# Minibinder mutations against acetate--CoA ligase

The target is acetate--CoA ligase (ADP-forming) from Methanosarcinaceae.

Target sequence: MIMKPLDLISPELGVNREAAAEILRAAREAERRTLGLESFDILKAYGIPAVQTAFAKTEEEAFRAAEEIGYPLVMKVVSPQISHKSDVGGIRLSLKHGDEVRVAYREMMENIPEKKPDAVLEGVQLQQMLSGGKEAIIGMVRDPTFGPMLMFGLGGVYVEILKDVQFAIAPVGEEEARGMVTGIKTYPLLAGARGEKPLDITSLVDAILRVSKLVCDFPEIEEFEINPMMVLEEGKGAFAVDMRLTLKKN

Starting binder: DDDDSSLTEETYLEILDGRLKDRPGYMSLEDMFKELFDEFAEAVPDDQTKETLREFIEERSRRQR

In silico complex, binder last:
């Protein structure tokens, strides 16, 4: 049974295909293979939940964005020349109110140039800070023969050591997406088998469906990874905290 | 020794600083696909899907030569 979407652009899942297309087109025109902050706007266009984030070029913009996102927050500096932001004081965690946001902004803009005088500081990114949940990974690698190959697993030791993952060829429907989630060996950790509350499996399944549609709609996406997708208690959602999107070479 | 389901500040910094790839045992998506897809394909109960995946894996192996 197929739900009829109400979105003018993307009927079944309520996606904004044109918004995502504009972002991808701009990146290709700029000859950028890996997307930066605009990657979260692609998730938003496809209804894939992510921590609320905003970019700010000034202290006042940072304050207003923080008030809109709510607390606690993360702030991180945005600069193409800085790879490991924590080494230069470019990440601040647990900002609890607007005064801390203003101080963090000022300190970053004053102190980072002393450590990296050749860096261009474009501004800061503010991000909703989550607590709790389990790490999951949703990924895609495009194969020249089979097209988009999806992957799902729990993060940390479960993927890295136990290699506990499920694969599927996109596009996937709800049954196949659900099978990816329930099919991992560590599924009891999601289901709450040790007296814990179940996690939000429905939100994970929906995220996989939406990732499947995204990568099928845009063949130019070569790799896509949400790592981590933090899955919270049942009814509280699953949210992308970090992601990577890589375009095909020209 | 830590609960891998909880976000600590150290883990949060690791994520935000793009250092997950520095974890011991980290495996890229491409490596996971290459290393683990054979095992997934063997576990698939549907014979038609299994055949398709086997052909895909064999084609991928030839390309890496």
């Amino acid at each position: 049974m197929i739900m009829k979407p109400l979105d003018l652009i993307s009927p079944e899942l309520g996606v904004n295909r044109e918004a995502a297309a504009e972002i991808l087109r701009a990146a290709r025109e700029a000859e950028r293979r890996t997307l930066g902050l605009e990657s979260f706007d692609i998730l938003k266009a496809y209804g894939i939940p992510a921590v609320q984030t905003a970019f700010a070029k000034t202290e006042e913009e940072a304050f207003r964005a923080a008030e809109e996102i709510g607390y606690p927050l993360v702030m991180k500096v945005v600069s193409p020349q800085i790879s490991h932001k924590s080494d230069v004081g470019g990440i601040r965690l647990s900002l609890k109110h607007g005064d801390e946001v203003r101080v963090a902004y000022r300190e970053m803009m004053e102190n980072i140039p002393e450590k990296k005088p050749d860096a261009v500081l474009e501004g800061v990114q503010l991000q909703q800070m989550l607590s709790g949940g389990k790490e999951a990974i949703i990924g895609m690698v495009r194969d020249p023969t089979f097209g988009p190959m999806l992957m799902f697993g729990l993060g940390g030791v479960y993927v890295e050591i136990l290699k506990d993952v499920q694969f599927a060829i996109a596009p996937v429907g709800e049954e196949e997406a659900r099978g990816m989630v329930t099919g991992i060996k560590t599924y009891p950790l999601l289901a709450g088998a040790r007296g814990e509350k179940p996690l939000d499996i429905t939100s994970l399944v929906d995220a996989i469906l939406r990732v499947s549609k995204l990568v099928c709609d845009f063949p130019e996406i070569e790799e896509f990874e949400i790592n981590p997708m933090m899955v919270l208690e049942e009814g509280k959602g699953a949210f992308a905290v970090d992601m990577r999107l890589t375009l095909k070479k020209n | 020794d830590d609960d891998d389901s909880s976000l600590t500040e150290e883990t949060y910094l690791e994520i935000l600083d793009g250092r997950l790839k520095d974890r011991p045992g980290y495996m890229s998506l491409e490596d996971m696909f290459k290393e683990l897809f054979d095992e997934f394909a063997e576990a698939v109960p549907d014979d038609q899907t299994k055949e398709t995946l086997r052909e895909f894996i064999e084609e991928r192996s030839r390309r890496q030569r």

Nothing here has been assayed: all structures and effects on binding are a model's predictions.

## M32H+L36Q

M32H+L36Q, in binder helix 2, is superior to the starting design by the score and becomes the current lead. H32 rests against target M151 and V159, as the methionine did. Q36 gives up leucine's packing with target V165 and F167 but hydrogen-bonds to the backbone of target K163, a residue that binder G25 now bonds to as well. These polar links may offset the lost packing, though neither mutation is tested alone.

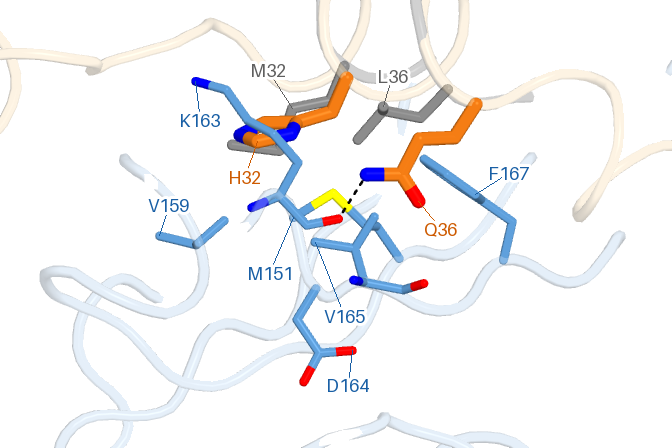
M32H+L36Q with target M151, V159, K163 and F167; old side chains are gray, new ones orange and target residues blue. In every panel, a dashed line is a polar contact in that particular model; the description keeps to bonds found in a majority of the models.

## D4E+D17Y

D4E+D17Y is predicted to diminish binding sharply, and the binder can no longer be placed reliably. In the current lead, loop residue D4 has no stable partner, whereas D17 in helix 1 hydrogen-bonds to target K85 and S86. A bulky tyrosine probably cannot reproduce the bonds of that compact carboxylate.

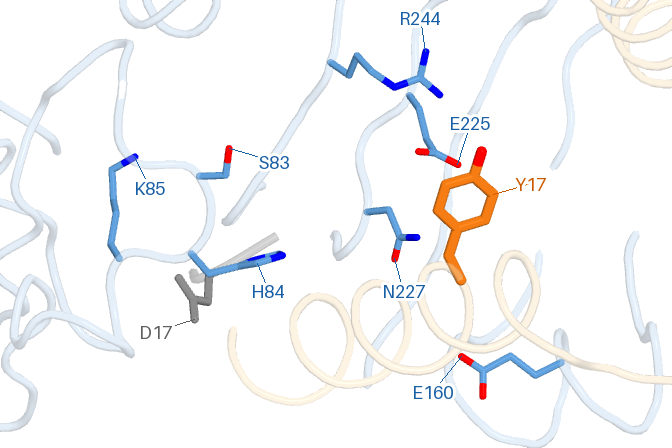
Overlay of D17Y, with target H84, K85, E225 and N227.

## L7T+E9M

By the score, L7T+E9M is far inferior to the current lead, and its binding mode is uncertain. L7, in the binder's opening loop, normally lies against target M230, and E9 in helix 1 against target L93. The shorter, more polar threonine may cover M230 poorly, but methionine's share of the loss is unknown.

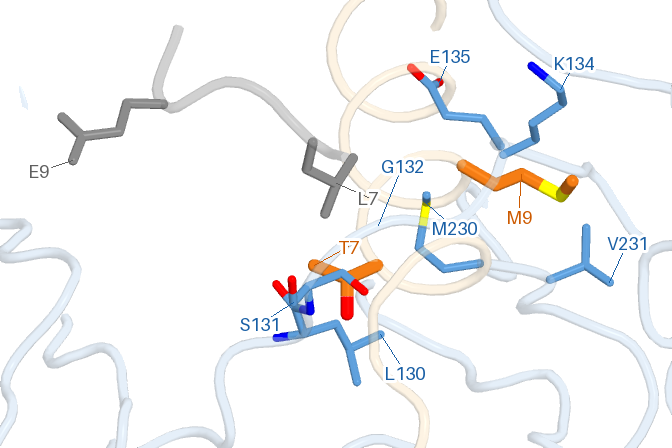
Overlay of L7T+E9M, with target L130, K134, E135 and M230.

## E9F+T49W

E9F+T49W is also far inferior by the score, with no dependable placement. It replaces binder E9, which touches target L93, and loop residue T49, which touches target F146. Both partners are hydrophobic, yet there may be too little room for a large aromatic ring at one or both sites.

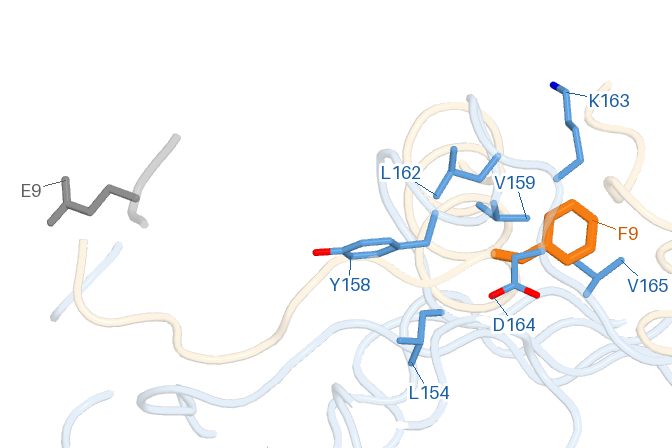
Overlay of E9F, with target Y158, V159, L162 and K163.

## S5G+Q36L

S5G+Q36L is predicted to boost binding greatly and becomes the current lead. The backbone hydrogen bond at binder position 5 moves from target G133 to E135, suggesting that flexible glycine lets the opening loop settle differently along that strand. The restored L36 trades the bond to target K163 for hydrophobic contact with F167, and binder L29 regains target V141. Either mutation, or both, could account for the gain.

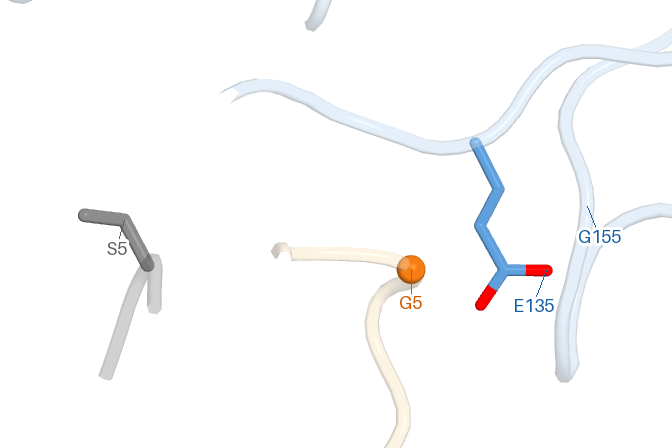
Overlay of S5G, with target E135 and G155.

## G5D+L20P

G5D+L20P leaves predicted binding about the same, so the current lead stays. D5 loses the backbone bond to target E135 and forms a salt bridge with target K134, though it also approaches the like-charged E196. In the loop after helix 1, P20 drops leucine's contact with target N227, and binder R19 replaces R23 as the partner of target E135. Gains and losses appear to cancel.

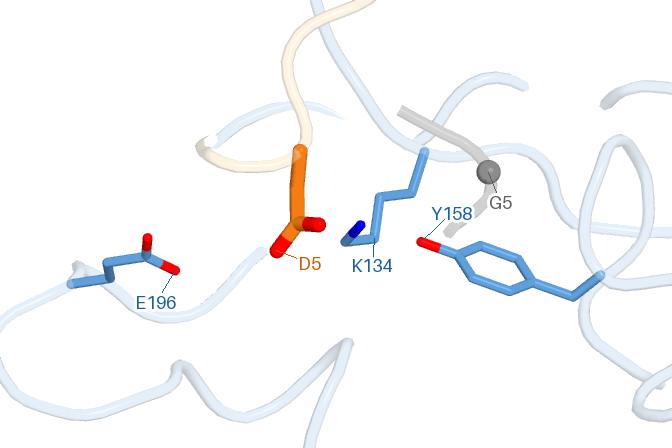
Overlay of G5D, with target K134, Y158 and E196.

## R19Q+E30V

Binding is predicted to diminish steeply with R19Q+E30V, and the modelled complex is unreliable. In the current lead, loop residue R19 hydrogen-bonds to target H84 and pairs with D87, while E30 in helix 2 pairs with target R244. Removing both salt bridges probably costs more than is saved by ending E30's repulsion from target E223.

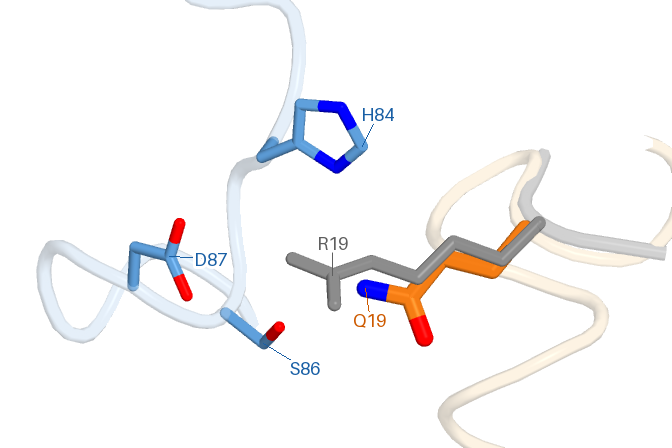
R19Q beside target H84, S86 and D87.

## L7V+L13F

The L7V+L13F design is far inferior by the score and finds no convincing position on the target. Binder L7 ordinarily fits against target L130, G132 and M230, and L13 in helix 1 against target I91 and L93. Both replacements remain hydrophobic, so shape is the likely problem: valine reaches less far and phenylalanine needs more space.

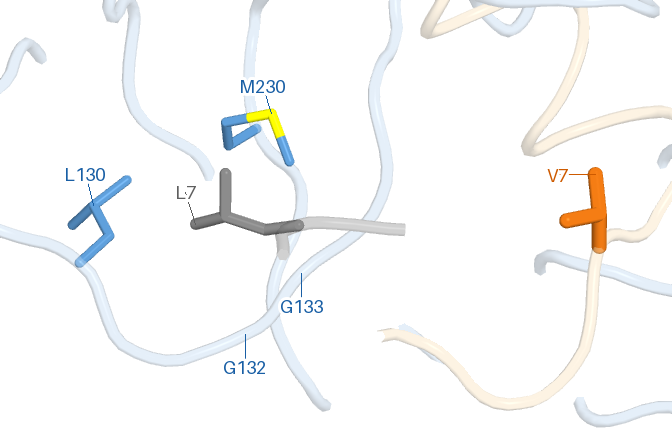
Overlay of L7V, with target L130, G132, G133 and M230.

## R23F+L29A

R23F+L29A is expected to diminish binding severely, leaving no trustworthy geometry to inspect. Phenylalanine cannot keep the salt bridges from loop residue R23 to target E135 and E160. In helix 2, alanine removes most of a side chain that nestles among target G139, M140, V141, M151 and E225. Either loss could be decisive.

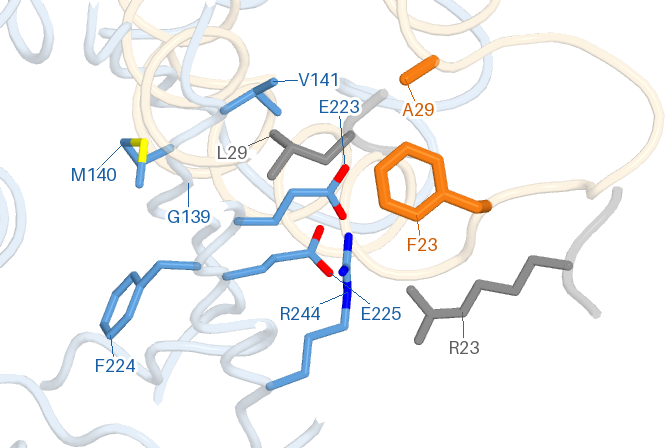
Overlay of R23F+L29A, with target G139, V141, E223 and E225.

## D22N+L29F

D22N+L29F proves far inferior by the score, and its placement is doubtful. Binder loop residue D22 has no lasting target contact, which points toward L29F. The site around target G139, V141 and M151 may fit leucine too closely to accept a ring.

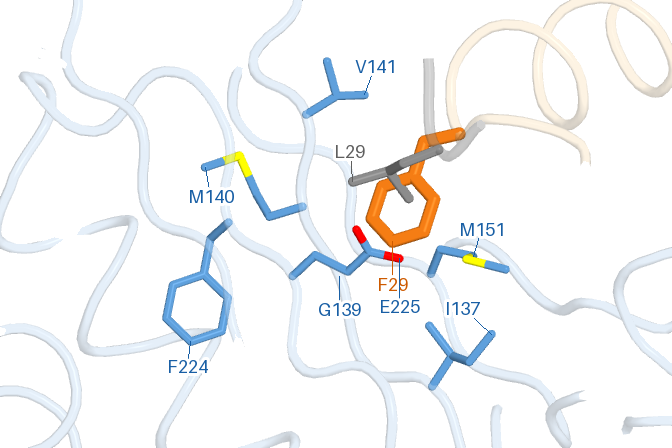
L29F among target G139, M140, V141, M151 and E225.

## D22Y+I57L

With D22Y+I57L, predicted binding diminishes greatly and the complex becomes uncertain. Binder D22 has no regular partner, and I57 in helix 3 leans on target F167. Altered branching at 57 or the loss of aspartate from the loop might matter, but the contacts do not explain so large a drop.

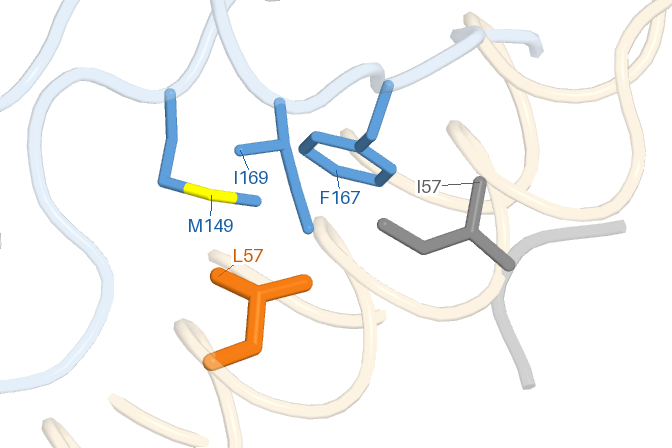
Overlay of I57L, with target M149, F167 and I169.

## F33Q+F40T

The helix 2 pair F33Q+F40T is far inferior by the score, with no credible docked arrangement. In the current lead, F33 spans target V141, M149, L150, M151 and F167, and F40 meets target F146. Smaller polar side chains would be poor partners for this broad hydrophobic surface.

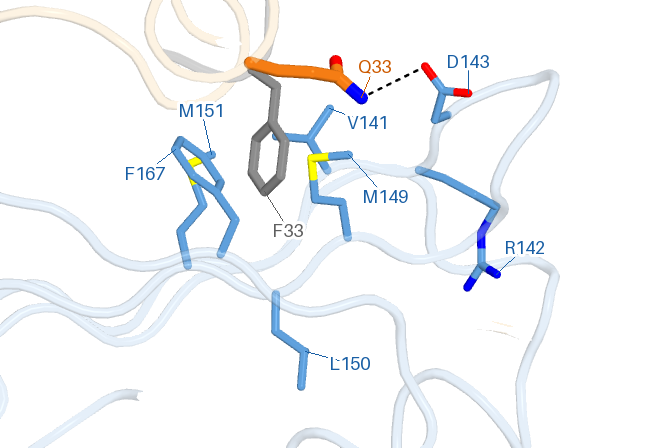
F33Q with target V141, M149, L150, M151 and F167.

## G5K+S61E

G5K+S61E is predicted to diminish binding heavily, and where the binder sits is unclear. Binder G5 normally bonds to the backbone of target E135, and S61 in helix 3 hydrogen-bonds to target Q166. Lysine might be repelled by target K134, with which aspartate paired earlier, while the longer glutamate might disrupt the Q166 bond.

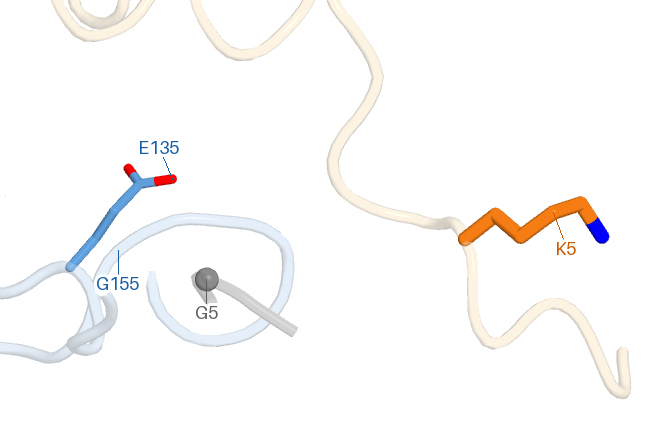
Overlay of G5K, with target E135 and G155.

## D47N+R54M

D47N+R54M is superior by the score and is carried forward as the current lead. Loop position 47 has no stable target contact before or after. In helix 3, M54 touches target I169 as arginine did, and its uncharged side chain plausibly suits that hydrophobic partner better. Elsewhere, binder D3 gains contact with target G156 and binder Y12 stops packing against target L130. These small shifts do not show which mutation helps.

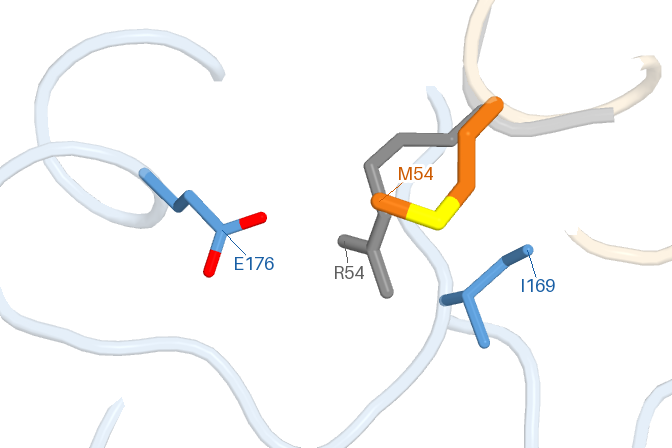
R54M near target I169 and E176.

## L16Q+F40I

Relative to the new lead, L16Q+F40I is predicted to diminish binding. Q16 in helix 1 keeps leucine's contacts with target V74 and I91 and adds hydrogen bonds to target K76 and Q127. I40, however, no longer reaches target F146. The new bonds apparently fail to repay that loss and the cost of placing an amide against hydrophobic residues.

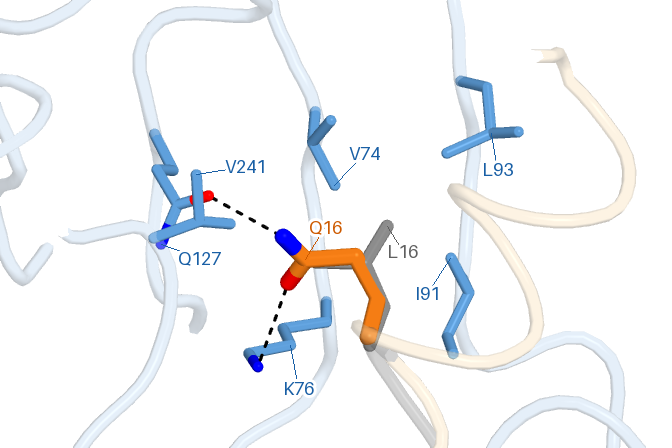
L16Q among target V74, K76, I91 and Q127.

## L29I+L53E

L29I+L53E is far inferior to the current lead by the score. I29 retains all of leucine's partners except target M140. In helix 3, E53 keeps target F146 but loses M149 and I169, and binder F40, I57 and R60 shed contacts too. A charge on this hydrophobic patch seems the larger problem, although L29I may contribute.

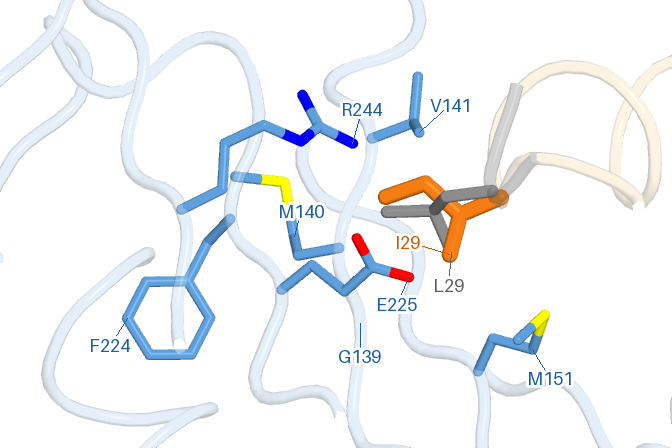
L29I with target G139, M140, V141, M151 and E225.

## L20F+F40L

L20F+F40L comes out inferior by the score. F20 still touches target N227, and L40 still touches target F146, so the local contacts offer little explanation. Farther away, binder D3 loses its contact with target G156 and its backbone bond to V157, which may mean that the opening loop is less well seated.

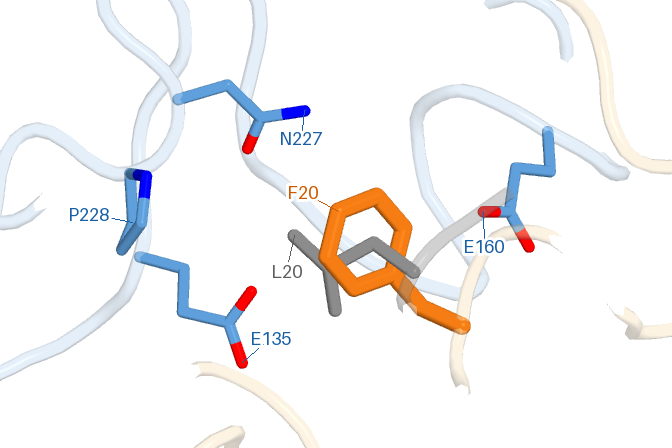
L20F beside target E135, E160, N227 and P228.

## I15K+L53R

I15K+L53R is predicted to diminish binding by a wide margin. K15 in helix 1 keeps target P228 and loses V241, adding a salt bridge to E135 and a hydrogen bond to N227. R53 pairs with target D143 but, like glutamate before it, leaves M149 and I169. Binder D3, D4 and S6 also lose contacts. The new salt bridges seem a poor exchange for hydrophobic packing and a well-anchored loop.

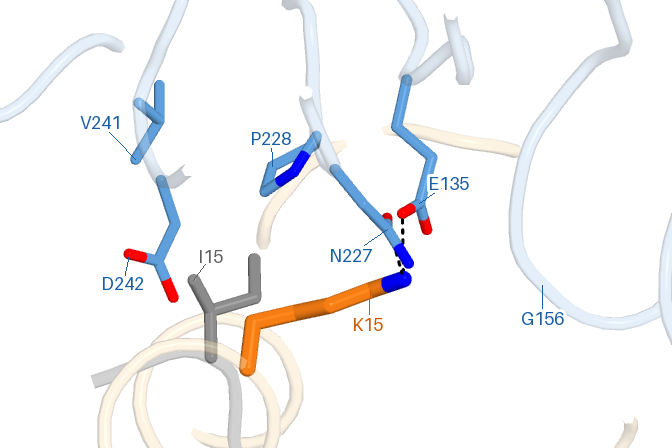
I15K with target E135, N227, P228 and V241.

## S5G+M32H+D47N+R54M

The best design overall carries S5G+M32H+D47N+R54M, with position 36 back at its original leucine. It is far superior to the start by the score, and its interface is predicted with confidence.

Final binder: DDDDGSLTEETYLEILDGRLKDRPGYMSLEDHFKELFDEFAEAVPDNQTKETLMEFIEERSRRQR

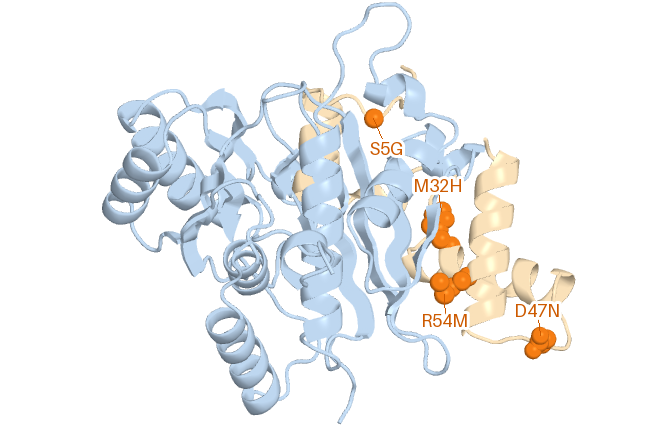
The whole final complex, with the target pale blue, the binder pale orange and side chains that differ from the start as orange spheres.

## What the predictions favor

Mutations were tried in pairs, so preferences at single positions are inferences. The predictions favor a hydrophobic face on binder helices 2 and 3 covering target V141, F146, M149, M151, F167 and I169. That means leucine at 29, 36 and 53 and phenylalanine at 33, 37 and 40, supported by M54 and I57. A second group, binder L7, L13, I15 and L16, supplies closely fitted aliphatic side chains to target M230, L93, P228 and I91.

Around these patches, the favored polar anchors are binder D17 at target K85 and S86, R19 at target D87, R23 at target E135 and E160, and E30 at target R244. The opening loop does well with backbone bonds to target G133, E135 and V157, an arrangement that glycine at 5 accommodates.

The predictions argue against charge at binder position 53, smaller side chains at 33 or 40, reshaping L7 or L29, added bulk at 13 or 17, and removing the charged anchors. Extra hydrogen bonds or salt bridges are not a dependable substitute for the hydrophobic packing they displace.